# Nanobody mutations against a putative addiction module antidote protein

The target is a putative addiction module antidote protein from bacteria: MVKVADLPTFDLAEILDSEAAIGEYLNLVLEEDDSAELAHALGVIARARGMTQISQEAGISREALYKALRSNASPRFDTISKVLHALGLKLTIVRA

The starting nanobody, numbered sequentially along its chain: EVQLLESGGGEVQPGGSLRLSCAASGFTIERSFMSWYRQAPGKQREWVSTIMQYNFTGYAESVKGRFTISRDNAKNTLYLQMSSLRAEDTAVYYCATIDLDPPSPDEPLTYYWGQGTLVTVKP

A model of the two together, with the target as the first chain:
């Protein structure tokens, strides 16, 4: 591991910069049918969009949002639904 | 311990191709955010490409269509296939991974870097 003095510019917002990009990423995640991976993916998107803004729009504290969406978290569906709404998204049920 | 070891750099003519490799140890790249960055002399390090979970990828505009990021999960190795190389692609290329679970939501993300591999595109 090498620590670099100058901070690099990595910005998840550069990669997840549209509703289309976010949707594509989520669809790939959902194909794995793993609820922990969905929570983590929403956490990735929340960091790309801004944790403070998402927590405010979802009506939960930054700490609660962070803990709910960490790797291997198991958040309540209510929390997932609030985060999806804050991101301007909703789930749609389709026949398998 | 997280370690990243780049290889594959060298000199190439404009329009040429190179494939960079980054062998990872101490973690599994399949579930990690893996990125390539580059730093030209006298410039700040800049993002080149990232591969996320499920092979979702992103590229800096300056390299779209010319560079392809990929990985081999069985070998725990990240790749960057570079083609149609130009003089402005000359830089030290770094492999990186990012720990997205910092101790708190207000702390900066932790980056783990390799030593870099030099790519020189001759005029």
């Amino acid at each position: 591991m090498v620590k670099v003095a100058d901070l690099p510019t990595f910005d998840l917002a550069e990669i997840l910069d549209s509703e289309a990009a976010i949707g594509e990423y989520l669809n790939l995640v959902l194909e794995e049918d793993d609820s922990a991976e969905l929570a983590h993916a929403l956490g990735v998107i929340a960091r790309a969009r801004g944790m403070t803004q998402i927590s405010q729009e979802a009506g939960i504290s930054r700490e609660a949002l962070y803990k709910a969406l960490r790797s291997n978290a198991s958040p309540r569906f209510d929390t997932i639904s609030k985060v999806l709404h804050a991101l301007g998204l909703k789930l749609t049920i389709v026949r398998a | 311990e997280v370690q990243l070891l780049e290889s594959g750099g060298g000199e190439v003519q404009p329009g040429g191709s190179l494939r960079l490799s980054c062998a990872a140890s101490g973690f599994t790249i399949e579930r990690s955010f893996m990125s390539w960055y580059r730093q030209a002399p006298g410039k700040q390090r800049e993002w080149v490409s990232t591969i996320m979970q499920y092979n979702f990828t992103g590229y800096a505009e300056s390299v779209k269509g010319r560079f392809t990021i990929s990985r081999d999960n069985a070998k725990n190795t990240l790749y960057l296939q570079m083609s149609s190389l130009r003089a402005e692609d000359t830089a030290v290329y770094y492999c990186a991974t990012i720990d997205l679970d910092p101790p708190s939501p207000d702390e900066p993300l932790t980056y783990y870097w390799g030593q870099g591999t030099l790519v020189t595109v001759k005029p």

All structures and binding effects here are computed, and only experiments could confirm them.

## T50->S

What does T50->S in the binder's CDR2 loop do? Predicted binding is essentially unchanged. Threonine lies against target F10 and I15; serine, a methyl group smaller, keeps I15 and trades F10 for a hydrogen bond to target D11. The exchange may roughly balance. The starting nanobody remains the working design, on which the next mutant is built.

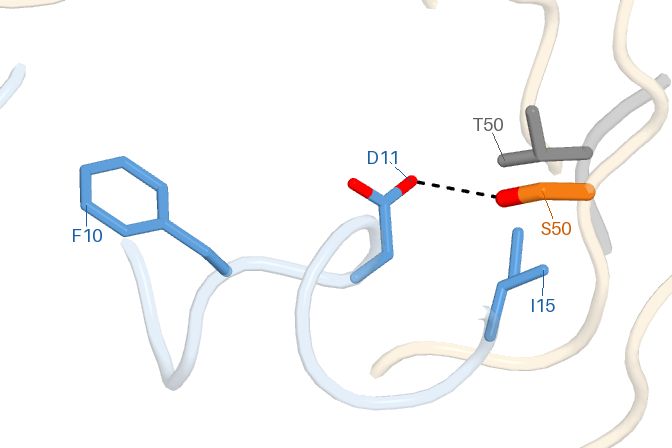
T50->S beside target F10, D11 and I15, with the old side chain gray, the new one orange and target residues blue. These views use one predicted model apiece and draw its polar contacts as dashes; the description keeps to bonds found in a majority of the models.

## F56->R, I98->M and L109->F

What if F56->R in CDR2 joins I98->M and L109->F in CDR3? The mutant is expected to bind about equally well. R56 gives up phenylalanine's contacts with target I15 and L28 but forms a possibly compensating salt bridge to target E24. M98 and F109 keep their predecessors' partners, target F10 and R47. None of the mutations is kept.

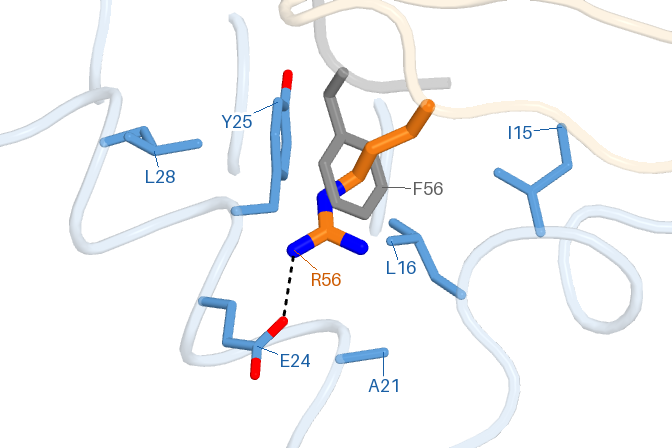
F56->R among target I15, L16, E24, Y25 and L28.

## L100->Q, P102->G and Y111->S

How do L100->Q, P102->G and Y111->S in CDR3 fare? Together they are predicted to stabilize the complex. L100 only grazes target V44 and R47, whereas the polar Q100 rests against target H40. G102 loses proline's packing with target Y66 but retains the backbone hydrogen bond.

S111 surrenders most of tyrosine's contact with target P8 and F10, while binder S35 and A96 now meet that phenylalanine and binder Y37 bonds to the backbone of target D11. Removing the ring may let this stretch of the target settle differently, though no single mutation can be credited. This mutant becomes the working design.

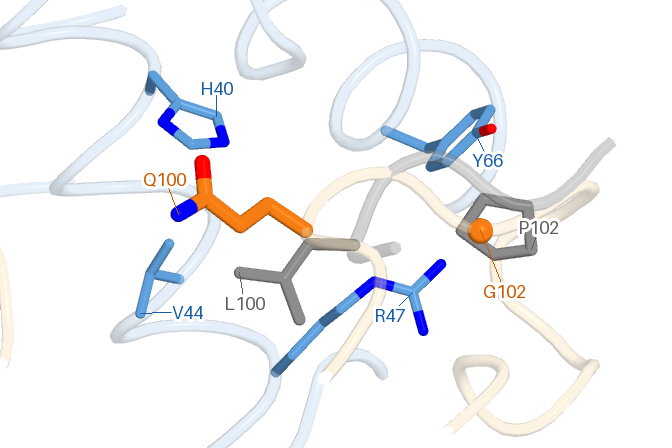
P102->G and L100->Q with target H40, V44, R47 and Y66.

## Q53->N

Does shortening a CDR2 amide through Q53->N matter? Yes, predicted binding is improved. Both side chains touch target Y25 and hydrogen-bond to it. Nearby, binder M52 gains target L12 while binder Y54 loses target L28. The shorter amide may seat the loop better, but the contacts offer no clear explanation. N53 is carried forward.

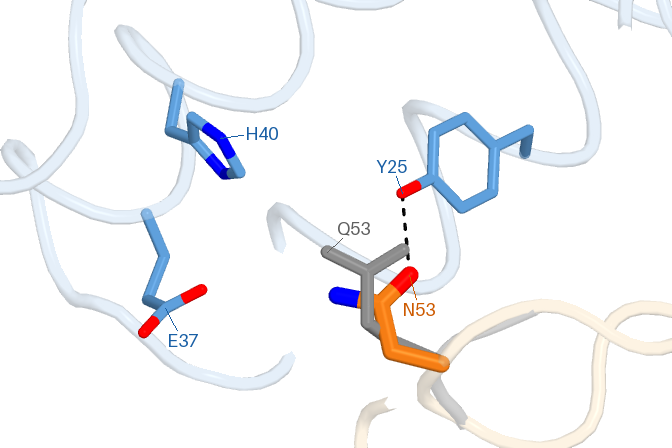
Q53->N near target Y25, E37 and H40.

## M52->N, P103->W and E107->Q

What follows from M52->N in CDR2 with P103->W and E107->Q in CDR3? The result is a large predicted loss, and the working design stands. The mutant cannot be placed reliably on the target, so its contacts are unknown. Beforehand, M52 nestles among target L12, I15, L16 and Y25, P103 skims target Y66, and the E107 backbone bonds to target R47. Putting polar asparagine in methionine's hydrophobic patch is one plausible cause.

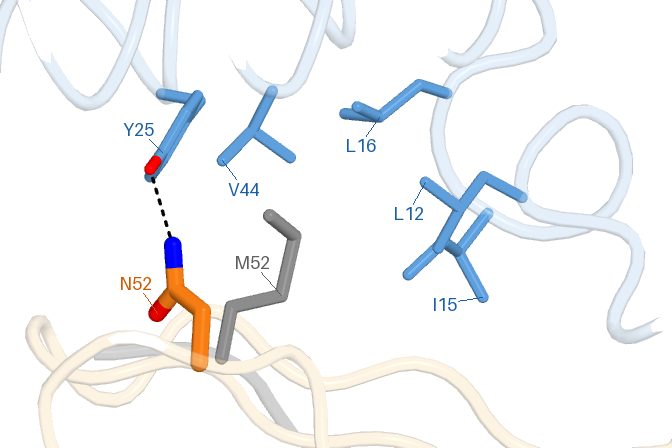
M52->N with target L12, I15, L16 and Y25.

## T50->W, Y54->L and F56->I

How does CDR2 respond to T50->W, Y54->L and F56->I? This mutant is expected to be a much weaker binder and is set aside. Its bound arrangement is too uncertain to read. In the working design, T50 touches target I15, Y54 meets target V29 and E32 and hydrogen-bonds to E37, and F56 spans target I15, A21, E24, Y25 and L28. Leucine lacks tyrosine's hydroxyl, isoleucine lacks a broad ring, and tryptophan may crowd its site; any of these could contribute.

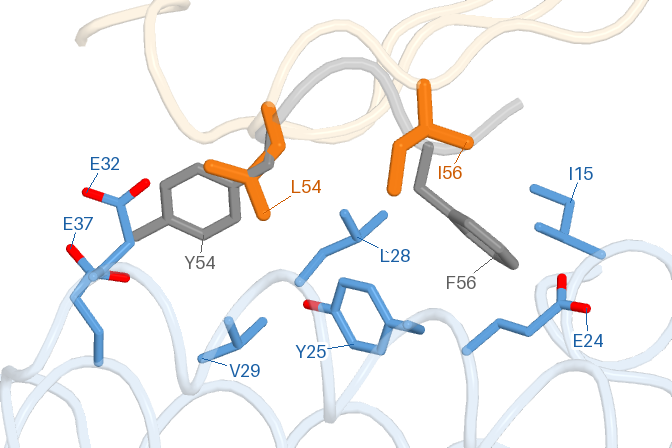
F56->I and Y54->L beside target I15, Y25, L28, V29, E32 and E37.

## Y54->K, I98->V and D101->W

What comes of combining Y54->K in CDR2 with I98->V and D101->W in CDR3? Predicted binding is sharply reduced. K54 exchanges a hydrogen bond to target E37 for a salt bridge to E32, and V98 still touches target F10. W101 replaces a hydrogen bond to target S71 with packing against G43, Y66, L69 and R70. The binder shifts, perhaps to accommodate tryptophan, and its A96 and W113 leave target F10. All three mutations are dropped.

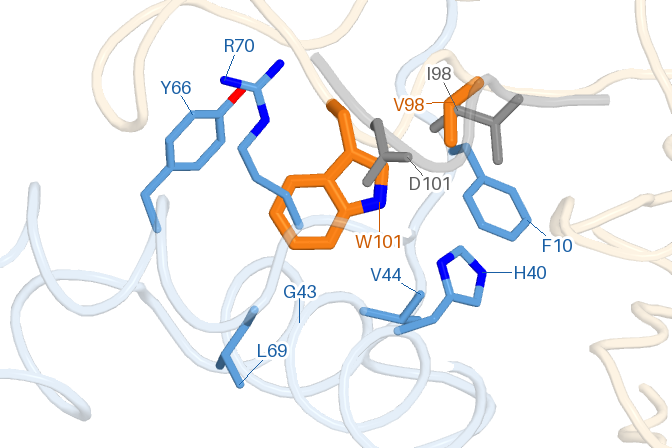
D101->W and I98->V with target F10, G43, Y66, L69 and R70.

## G58->V, D101->N and P103->A

Where do G58->V in CDR2 and D101->N and P103->A in CDR3 lead? They are predicted to destabilize the complex and are not kept. V58 makes fuller contact with target I15, and A103, like proline, only brushes target Y66. Neutral N101 loses aspartate's hydrogen bond to target S71, while binder M52 parts from target L12 and I15. These losses may outweigh valine's added packing.

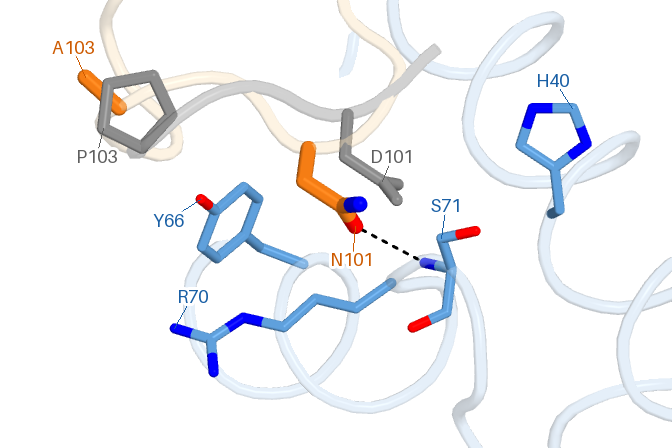
D101->N and P103->A near target Y66, R70 and S71.

## S111->E

What happens with S111->E in CDR3? The mutant is expected to be a stronger binder. Serine scarcely reaches target F10, whereas glutamate lies along target T9 and F10 and hydrogen-bonds to the latter's backbone. Its extra length probably brings an acceptor within reach of the backbone amide. E111 joins the working design.

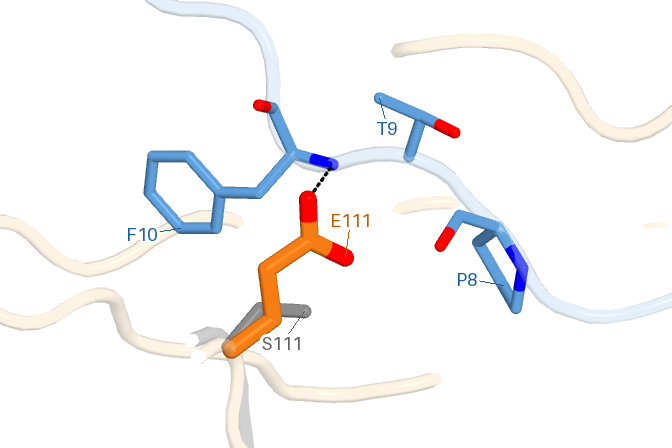
S111->E alongside target P8, T9 and F10.

## L109->F

How does the CDR3 mutation L109->F behave alone? It brings a large predicted loss, so leucine stays. Either side chain rests against target R47, but with phenylalanine the backbones of binder S104 and E107 lose their hydrogen bonds to that arginine. The ring may disturb the loop's shape. Since the earlier mutant containing F109 shows no net change, the cost appears to depend on the surrounding sequence.

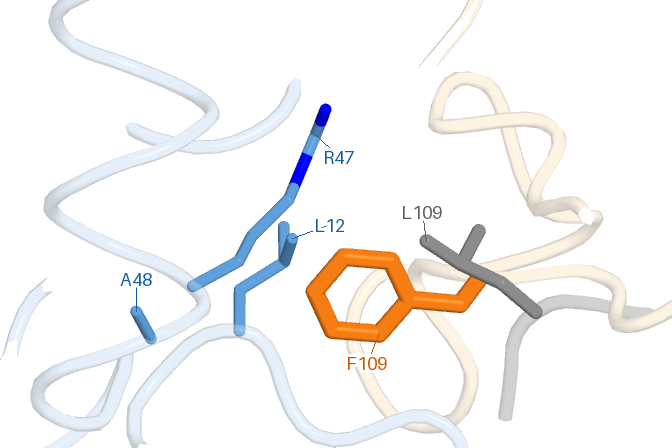
L109->F beside target L12, R47 and A48.

## D106->Q

What is the effect of D106->Q in CDR3? Predicted binding is reduced. Aspartate forms a salt bridge with target R62, which uncharged glutamine hardly contacts. Binder Y54 also loses its hydrogen bond to target E37, although binder N53 gains one. The missing charge pair is the simplest explanation, and D106 is retained.

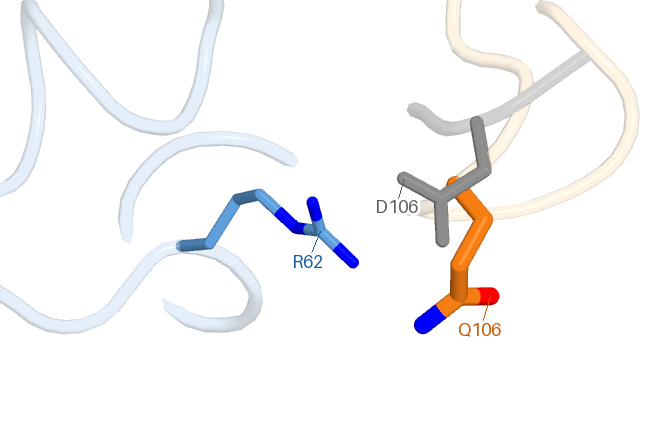
D106->Q next to target R62.

## T50->Y

What does T50->Y do in CDR2? It is predicted to destabilize the complex greatly and is discarded. Tyrosine touches target I15 as threonine does, but neighboring binder M52 loses target L12, I15 and L16. With serine tolerated and the tryptophan-containing mutant faring badly, this position seems to have room only for a small residue.

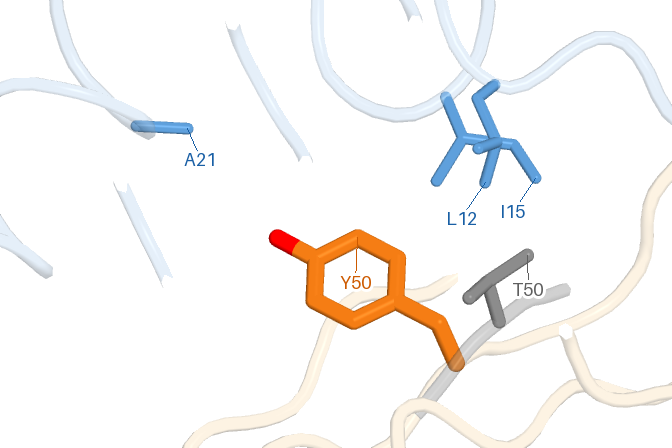
T50->Y with target L12, I15 and A21.

## T57->I, Q100->L and E111->D

How does T57->I in CDR2 combine with Q100->L and E111->D in CDR3? A much weaker binder is expected. I57 loses threonine's faint contact with target I15, and L100 swaps glutamine's packing against target H40 for a backbone hydrogen bond to R47. D111, perhaps too short, loses glutamate's hold on target T9 and F10, and binder Y37 no longer bonds to target D11. The individual costs cannot be separated, and the working design is unchanged.

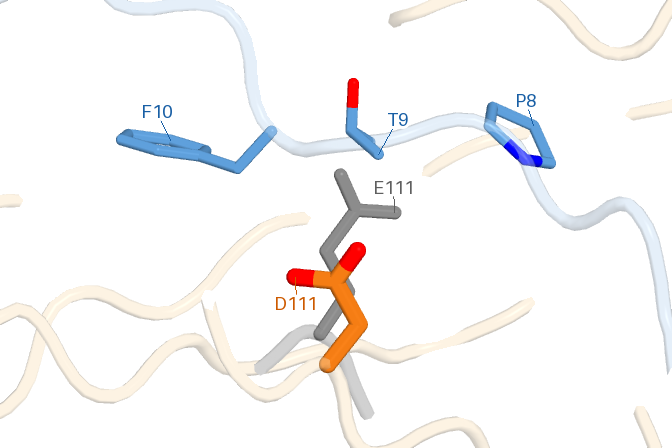
E111->D near target P8, T9 and F10.

## D101->G

What if D101->G removes a CDR3 side chain? Predicted binding is greatly reduced, so D101 remains. Aspartate hydrogen-bonds to both the side chain and backbone of target S71; glycine merely grazes target H40, V44 and R47. The binder moves, and its S35 and A96 lose target F10. Aspartate may anchor the whole arrangement, which fits the predicted losses of the W101 and N101 mutants.

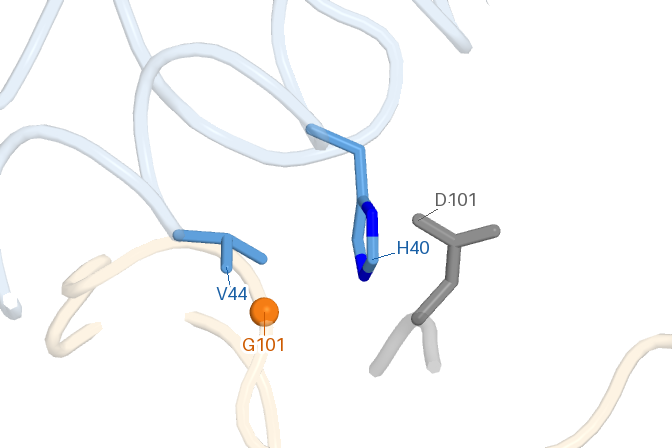
D101->G near target H40 and V44, with the old binder overlaid on the new pose.

## S35->K

How does S35->K in CDR1 turn out? The predicted loss is large, and serine is kept. Lysine preserves serine's contact with target F10 and adds a salt bridge to target E14. However, binder framework residue Y37 loses both target F10 and its bond to the D11 backbone. The new charge pair apparently cannot repay the disturbance from a long side chain.

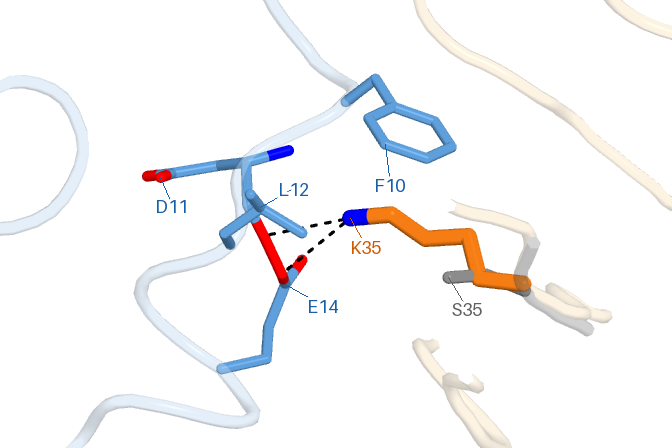
S35->K among target F10, D11, L12 and E14.

## F33->W, M34->S and T57->R

What results from F33->W and M34->S in CDR1 with T57->R in CDR2? They are predicted to destabilize the complex severely and are left behind. W33 adds target L16 and Y25 to phenylalanine's partners, L12 and V44, while binder M52 loses target L12. Binder positions 34 and 57 remain marginal to the interface. These contacts do not explain so large an effect; M34 usually points into a nanobody's core, so serine might undermine CDR1's support.

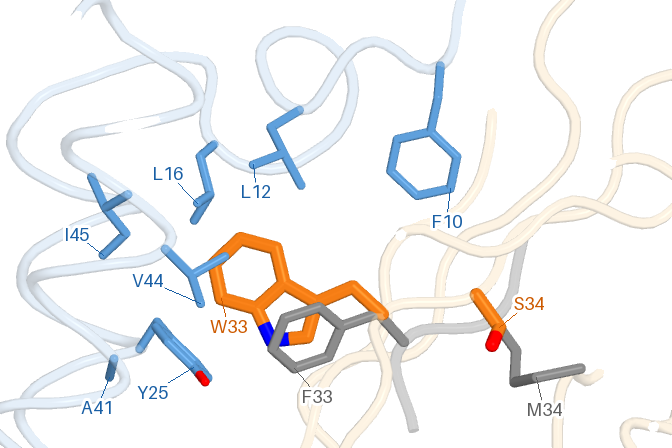
F33->W and M34->S with target F10, L12, L16, Y25 and V44.

## S35->R, I98->T and P105->M

What about S35->R in CDR1 with I98->T and P105->M in CDR3? The mutant is expected to be a weaker binder and is not adopted. R35 and T98 both give up target F10, with arginine forming a salt bridge to target D11 instead. M105 keeps proline's partner, target Y66, and also reaches R62 and E63. The binder shifts, and its Y37 loses the same contacts as with K35, again suggesting that a long, positive residue fits poorly at position 35.

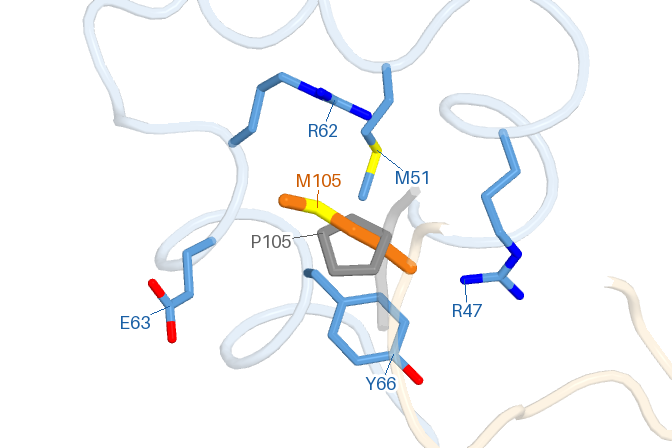
P105->M beside target R62, E63 and Y66.

## R31->K

Does R31->K in CDR1 make a difference? Predicted binding is about the same. Arginine has no consistent target partner, and lysine only brushes target E37. Swapping positive residues at the interface's edge probably changes little, and the working design keeps R31.

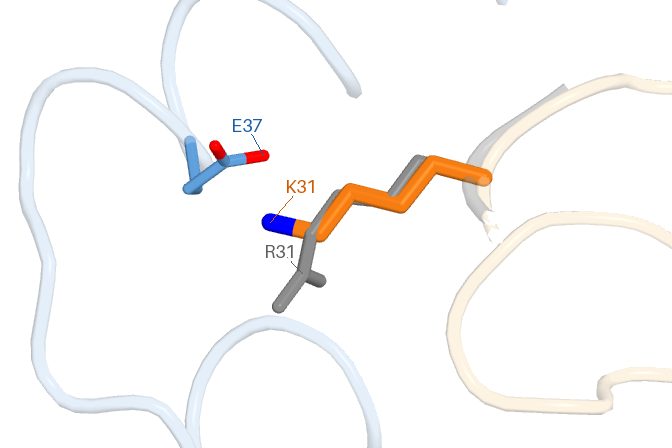
R31->K near target E37.

## The resulting design

The best design carries Q53->N, L100->Q, P102->G and Y111->E, the last by way of serine. It is expected to be a much stronger binder than the starting nanobody, with moderate confidence in its modelled interface.

Its sequence is: EVQLLESGGGEVQPGGSLRLSCAASGFTIERSFMSWYRQAPGKQREWVSTIMNYNFTGYAESVKGRFTISRDNAKNTLYLQMSSLRAEDTAVYYCATIDQDGPSPDEPLTEYWGQGTLVTVKP

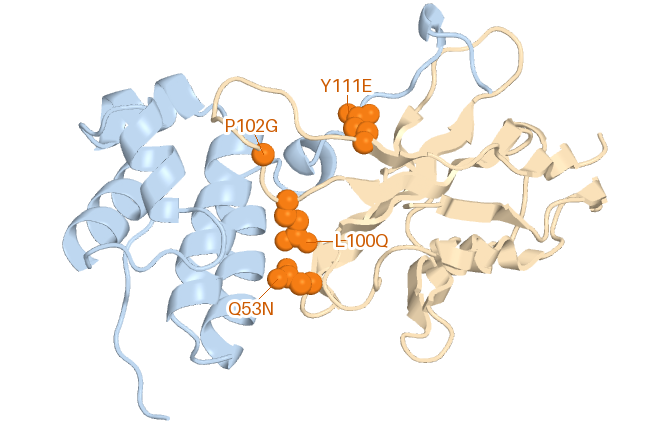
The whole final complex, with the target pale blue, the binder pale orange and side chains that differ from the start as orange spheres.

## What this target wants from a binder

The predictions favor a close fit around target F10, built from small binder residues S35 and A96 and the larger Y37, I98 and W113. Binder Y37 and E111 add hydrogen bonds to the target backbone. Against the hydrophobic surface of the target's helices, the favored binder offers methionine at 52 and aromatic rings at 33, 54 and 56, though these are tested only in combined mutants. Beside them, it has a small residue at 50 and asparagine at 53.

In CDR3, the predictions favor aspartate at 101 for target S71, aspartate at 106 for target R62, and leucine at 109, which leaves the loop's backbone bonds to target R47 intact. Binder Q100 and G102 are supported only as part of a group.

The predictions argue against bulk at binder position 50, long positive side chains at 35, phenylalanine at 109 in this final loop, and removal of either aspartate. An added salt bridge or larger ring seems to offer little when it displaces the contacts of its neighbors.